Substitutions in a nanobody designed against a bacterial BrnT family toxin

Target, a BrnT family toxin: MAASFDWNPDKNRQLAEERGVTFERVVSSIERGGIVDVLEHPDQERCPGQMIYVVDIGQYLHLVPFVTTPDGTRFLKTIIPSRKAMRDYRRRP

Starting nanobody (VHH): EVQLVESGGGLVQAGGSLRLSCVASGITLKNAVMAWYRQPPGNERDWVATIDPVGTIYADSVKGRFTVSRDNAKNTLYLQMNSLEPEDTATYYCWDNRRGIWGQGTLVTVSS

Predicted complex (target, then binder):
Amino acid sequence: MAASFDWNPDKNRQLAEERGVTFERVVSSIERGGIVDVLEHPDQERCPGQMIYVVDIGQYLHLVPFVTTPDGTRFLKTIIPSRKAMRDYRRRP
Amino acid sequence: EVQLVESGGGLVQAGGSLRLSCVASGITLKNAVMAWYRQPPGNERDWVATIDPVGTIYADSVKGRFTVSRDNAKNTLYLQMNSLEPEDTATYYCWDNRRGIWGQGTLVTVSS
Repeated sequence: MAASFDWNPDKNRQLAEERGVTFERVVSSIERGGIVDVLEHPDQERCPGQMIYVVDIGQYLHLVPFVTTPDGTRFLKTIIPSRKAMRDYRRRP
Repeated sequence: EVQLVESGGGLVQAGGSLRLSCVASGITLKNAVMAWYRQPPGNERDWVATIDPVGTIYADSVKGRFTVSRDNAKNTLYLQMNSLEPEDTATYYCWDNRRGIWGQGTLVTVSS
């Protein structure tokens, strides 16, 4: 079964206006092999089960926190460009 | 030292199936982000599929025909390839996303 993604439409609009990036671009990258890593959220007590995609968007790495709903949908929370990820993941396919 | 070793490639007729293996040493595959890539003769490497802790994502060209799985006890990643076509001919590589490590590859040849 293919992976499903969802997000808050108001947050998506905000990201498009303020950062020029959208969840649609995230999904497009993921579906073209753009996942570099998947990390656990560092605060599992406050955010149990929350994970973070490290995703290549336009040759820059972004952190995309998400939760997986019971039906398997990945609900994307935000999109954060990361200089640290650019340093940490220098070798790419 | 991290090492990835692919196996299971060979010659198969169109419509056939093969199962590739990628045995990892020096890392634990449980919860790793791993991918399969393939390099057709004379071409660049193409992404095939990625497995992560929440599921598997496939390139459009292989959806419904290929399945990735992992066996944590054997520290092995698998690529089950069904309904093979001549355009699937390539050297197949597994890739450790986090460490940027390739295996040496295994050749799959699909004859018409």

The site comprised the target's helical residues I30 to R32, the loop and strand from G33 to L39, nearby F5, Y53 and R74, and the C-terminal tail. At the outset, the binder's CDR1 lay against the strand, CDR2 reached target I30, V38 and R74, and CDR3 spanned the strand and tail. From the binder's framework, W47 rested on target E31 to G33, while Y37 and W102 met target P93. Numbering is sequential along each chain, not by an antibody scheme. All structures and binding outcomes were computer predictions, not measurements.

The first design, I101L in CDR3, left predicted binding essentially unchanged. Isoleucine had only grazed target R91, and leucine found no lasting partner, suggesting a peripheral position. The starting nanobody remained the parent sequence, the best so far and the basis for the next substitution.

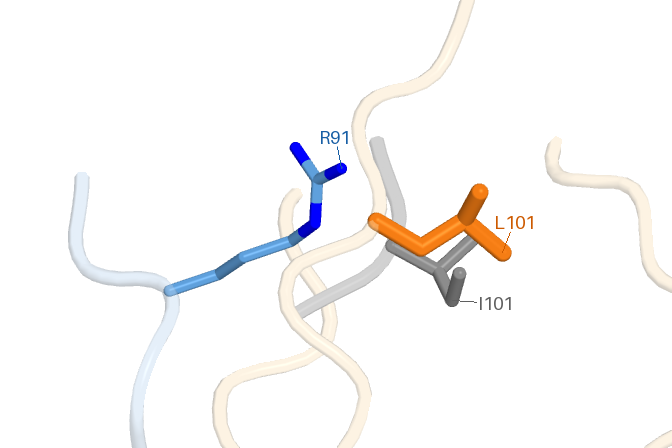
I101L near target R91, with the old side chain gray, the new one orange and the target residue blue. Throughout, dashed lines are the polar contacts of just the one model drawn; the description keeps to bonds found in a majority of the models.

D52E in CDR2 gave a predicted gain and was carried forward. Like aspartate, glutamate lay against target V38 and formed a salt bridge with R74, but it also hydrogen-bonded to target Y53. Its extra methylene probably let the carboxylate reach the tyrosine without giving up the arginine.

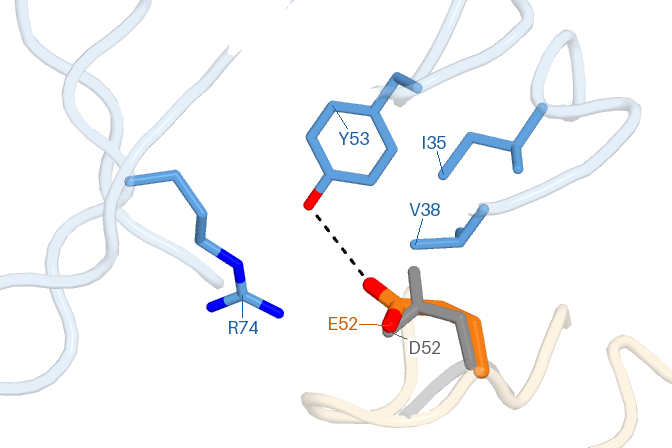
D52E with target I35, V38, Y53 and R74.

A large predicted loss followed E52I, which was discarded. The variant could not be placed reliably on the target. Isoleucine can neither pair with target R74 nor hydrogen-bond to Y53 through its side chain, which likely explained the result.

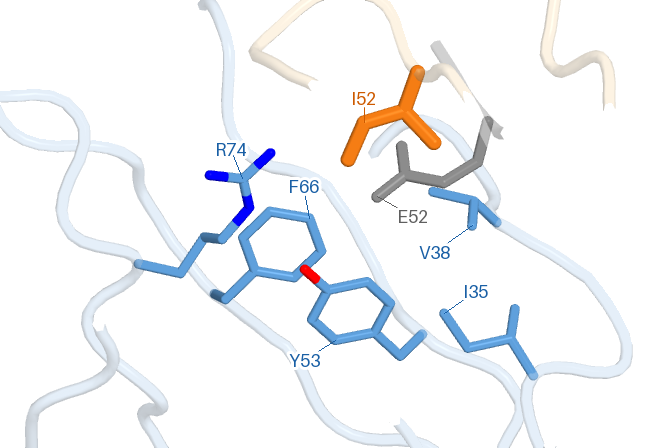
E52I with target I35, V38, Y53, F66 and R74.

N97P in CDR3 produced a predicted gain and entered the parent sequence. Asparagine had hydrogen-bonded to the backbone of target I35 and V36, whereas proline kept only the packing against V36. Elsewhere, binder V33, I57 and R98 picked up target I35, E31 and Y89, respectively, while binder E52 lost target V38 and binder W95 lost target R92. The compact ring may have let the surrounding interface settle more favorably.

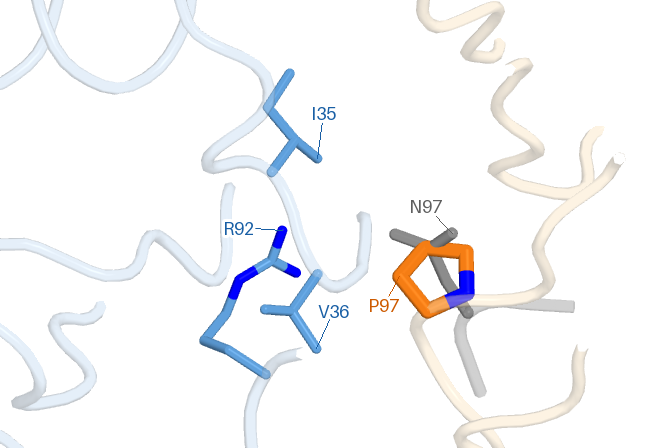
N97P beside target I35, V36 and R92.

With I57Y in CDR2 came a predicted gain, and this design became the parent. Isoleucine had touched I30 and E31 on the target helix. Tyrosine kept those contacts, extended to target F5 and hydrogen-bonded to R74. Its ring appeared to suit the hydrophobic patch of F5 and I30, while its hydroxyl offered a polar partner for the arginine.

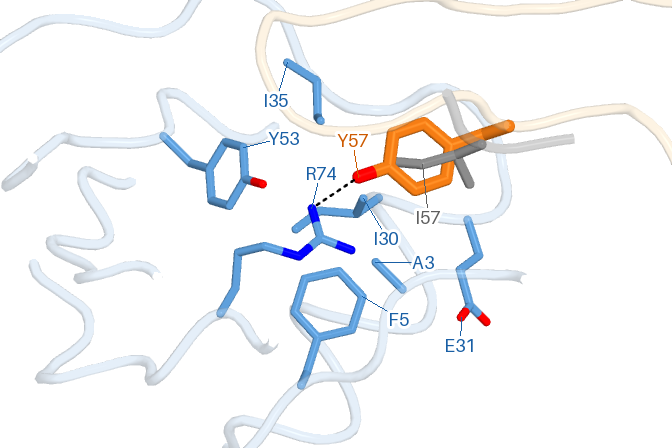
I57Y among target F5, I30, E31, Y53 and R74.

R98D in CDR3 caused a large predicted loss and was not kept. Arginine had lain against target D37 and Y89, forming a salt bridge with D37. The variant had no dependable binding geometry, plausibly because the charge reversal turned attraction to D37 into repulsion.

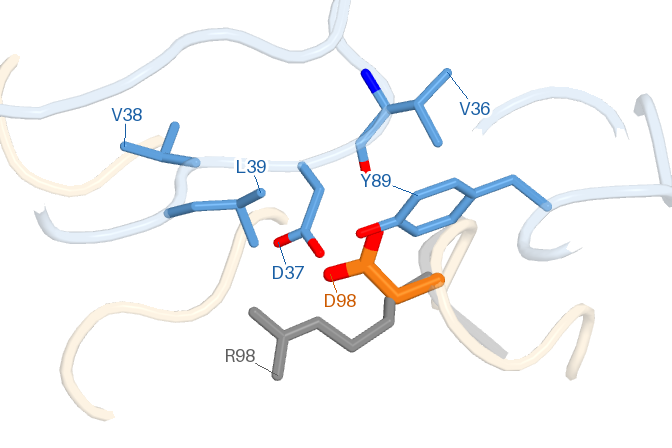
R98D overlaid on the parent's pose, with target V36, D37, V38, L39 and Y89.

W95K, also in CDR3, was dropped after a predicted loss. In the parent, tryptophan rested on R92 and P93 of the target tail, but lysine made no persistent contact. A flexible, positive side chain was presumably a poor replacement for a broad ring beside proline and arginine.

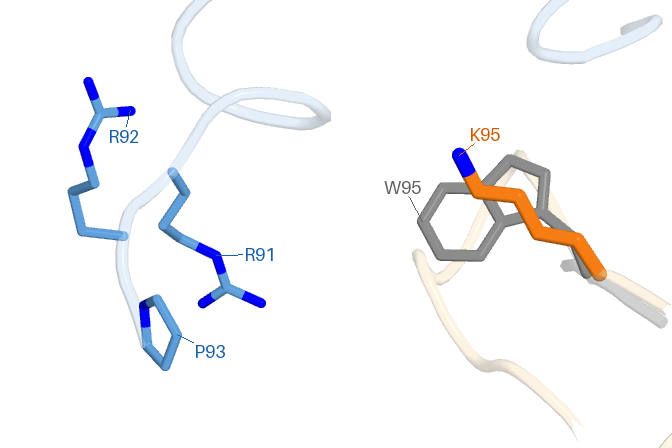
W95K beside target R91, R92 and P93.

In CDR1, V33L led to a predicted loss, so valine stayed. Valine had contacted the whole target stretch from I35 to V38. Leucine no longer met V38, and binder E52 lost its contact with target I35. As both side chains are hydrophobic, the difference probably lay in shape, with the shorter, beta-branched valine fitting the strand more closely.

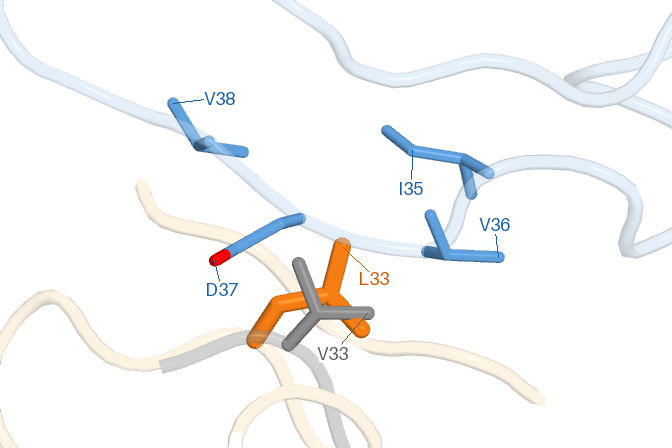
V33L against target I35, V36, D37 and V38.

R98Q registered a predicted loss and was set aside. Glutamine still lay against target D37 and Y89 but could not form the salt bridge. The order at this position, positive ahead of neutral ahead of negative, pointed to charge pairing with D37 as arginine's advantage.

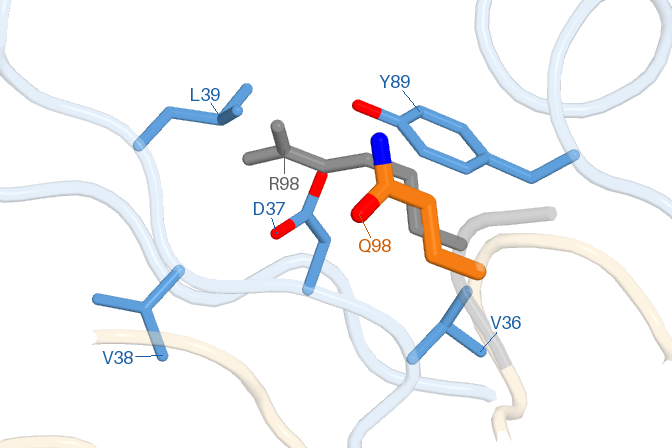
R98Q with target V36, D37, V38, L39 and Y89.

For P97I the predicted loss was large, and proline was retained. Either residue touched target V36, but in the variant binder V33 lost V36 and binder W47 lost target E31, although binder E52 regained target V38. The bulkier, branched side chain may have crowded the strand, though these modest shifts did not fully explain the size of the loss.

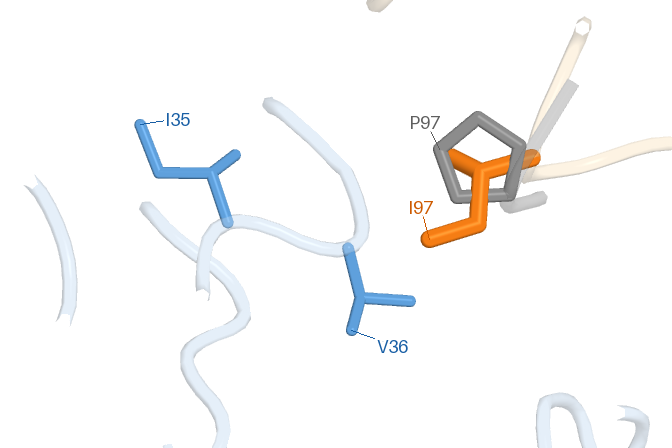
P97I beside target I35 and V36.

V54S in CDR2 brought a large predicted loss and was rejected. Valine and serine both contacted target R74, so the contacts offered no explanation. One possibility was that valine's nonpolar bulk better sheltered this arginine where it paired with binder E52.

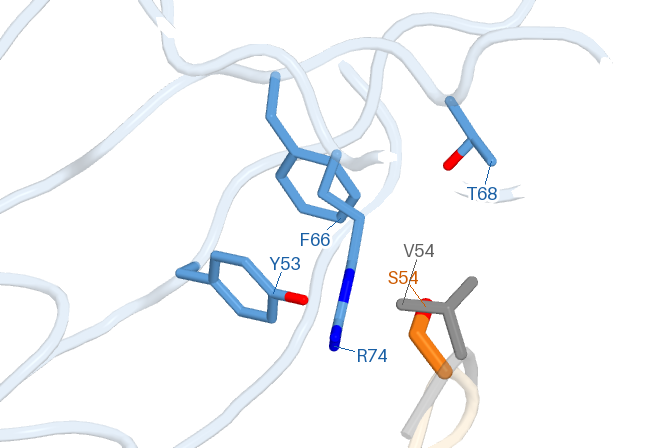
V54S with target Y53, F66, T68 and R74.

G100L in CDR3 resulted in a predicted loss, leaving the parent unchanged. Glycine had only brushed target R91, whereas leucine settled against R90. The added contact did not account for a loss; the loop may have depended on glycine's small size or backbone freedom.

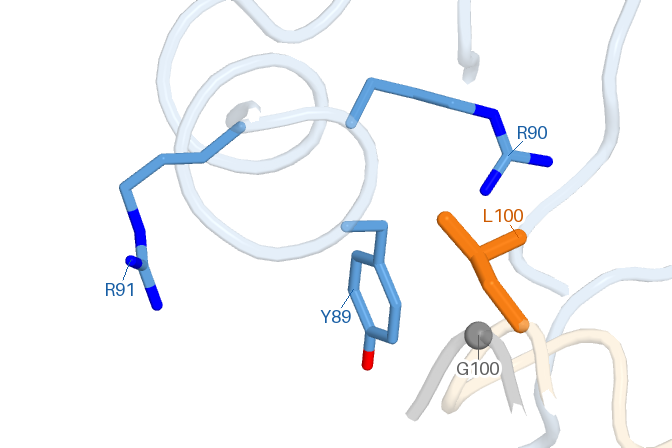
G100L near target Y89, R90 and R91.

P97S was about neutral for predicted binding, and the parent kept proline. Serine touched target V36 and hydrogen-bonded to its backbone. Binder W95 also gained target R91, and binder R98 bonded to the backbone of target V38. With serine matching proline, asparagine behind and isoleucine far behind, small size seemed more important here than ring rigidity.

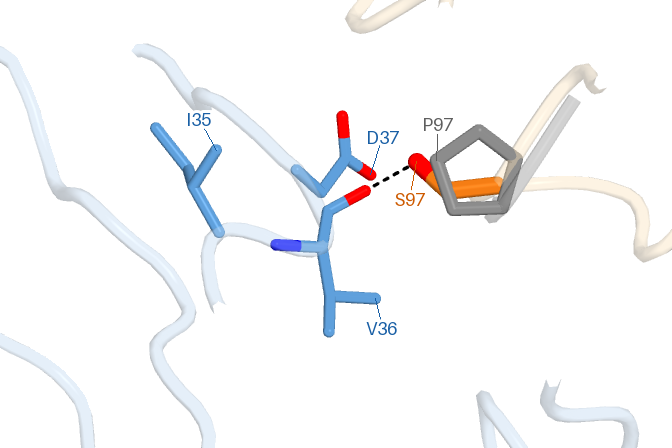
P97S beside target I35, V36 and D37.

G55M in CDR2 showed a predicted loss and was not adopted. Glycine had made only marginal contact with target R74, while methionine reached the target's N-terminal M1, A2 and A3. Contact with a possibly mobile chain end may have been worth too little to offset replacing glycine in the loop.

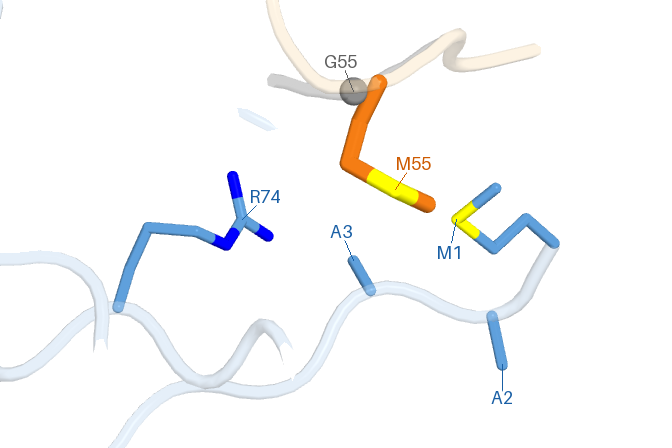
G55M with target M1, A2, A3 and R74.

A predicted loss ruled out Y57Q. Glutamine retained contact with target I30 but gave up F5, E31 and the hydrogen bond to R74. A polar side chain without the ring apparently could not span this part of the site.

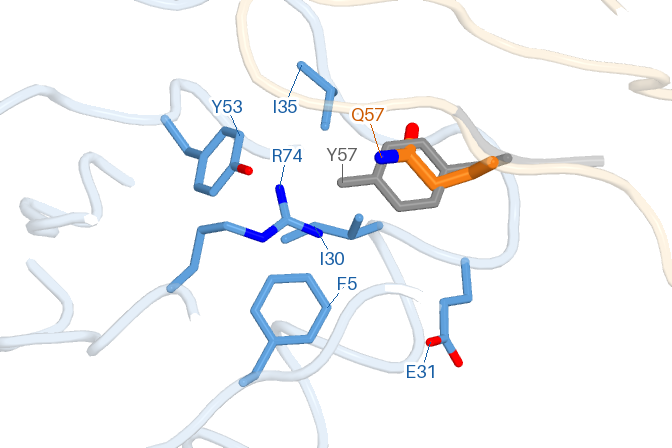
Y57Q among target F5, I30, E31, I35, Y53 and R74.

Y57S likewise gave a predicted loss, and tyrosine stayed. Serine scarcely reached target I30 and made none of tyrosine's other contacts. A hydroxyl so close to the backbone was presumably too far from target R74, and serine offered little surface for the hydrophobic patch.

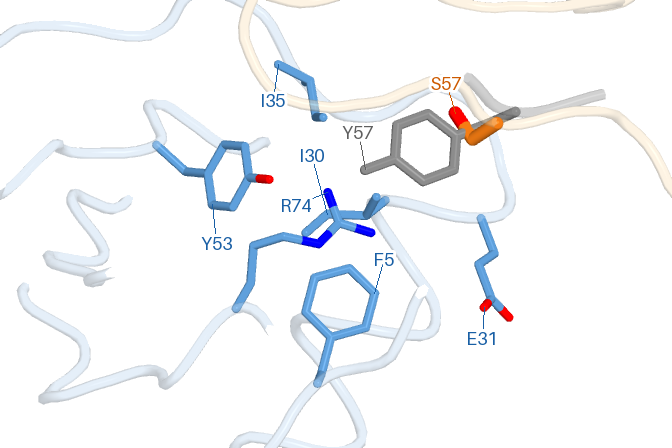
Y57S among target F5, I30, E31, I35, Y53 and R74.

The best design overall was D52E/I57Y/N97P, which showed a large predicted gain over the starting nanobody and had a confidently modelled interface.

Final sequence: EVQLVESGGGLVQAGGSLRLSCVASGITLKNAVMAWYRQPPGNERDWVATIEPVGTYYADSVKGRFTVSRDNAKNTLYLQMNSLEPEDTATYYCWDPRRGIWGQGTLVTVSS

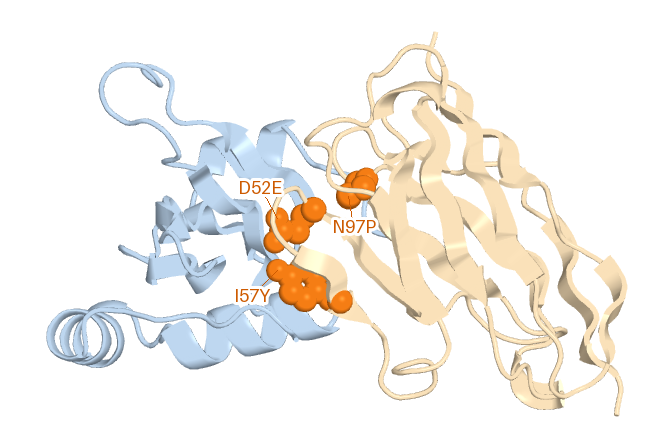
The final complex, with the target pale blue, the binder pale orange and the D52E/I57Y/N97P side chains as orange spheres.

Taken together, the predictions favored a binder that paired with the target's charges and fitted closely around them. Near target R74, they favored glutamate at binder position 52, long enough to reach target Y53 as well, valine at 54, and tyrosine at 57 to cover target F5 and I30. Along the target strand, they favored valine at binder position 33, a small residue such as proline or serine at 97, and arginine at 98 opposite target D37. Against the target tail they favored tryptophan at binder position 95; the framework aromatics Y37, W47 and W102 also lined the interface but were never varied. The predictions disfavored removing the binder's charge at 52 or 98, reversing it at 98, adding bulk at 33 or 97, placing serine at 54, losing the rings at 57 or 95, and replacing the glycines at 55 or 100 with large hydrophobic residues.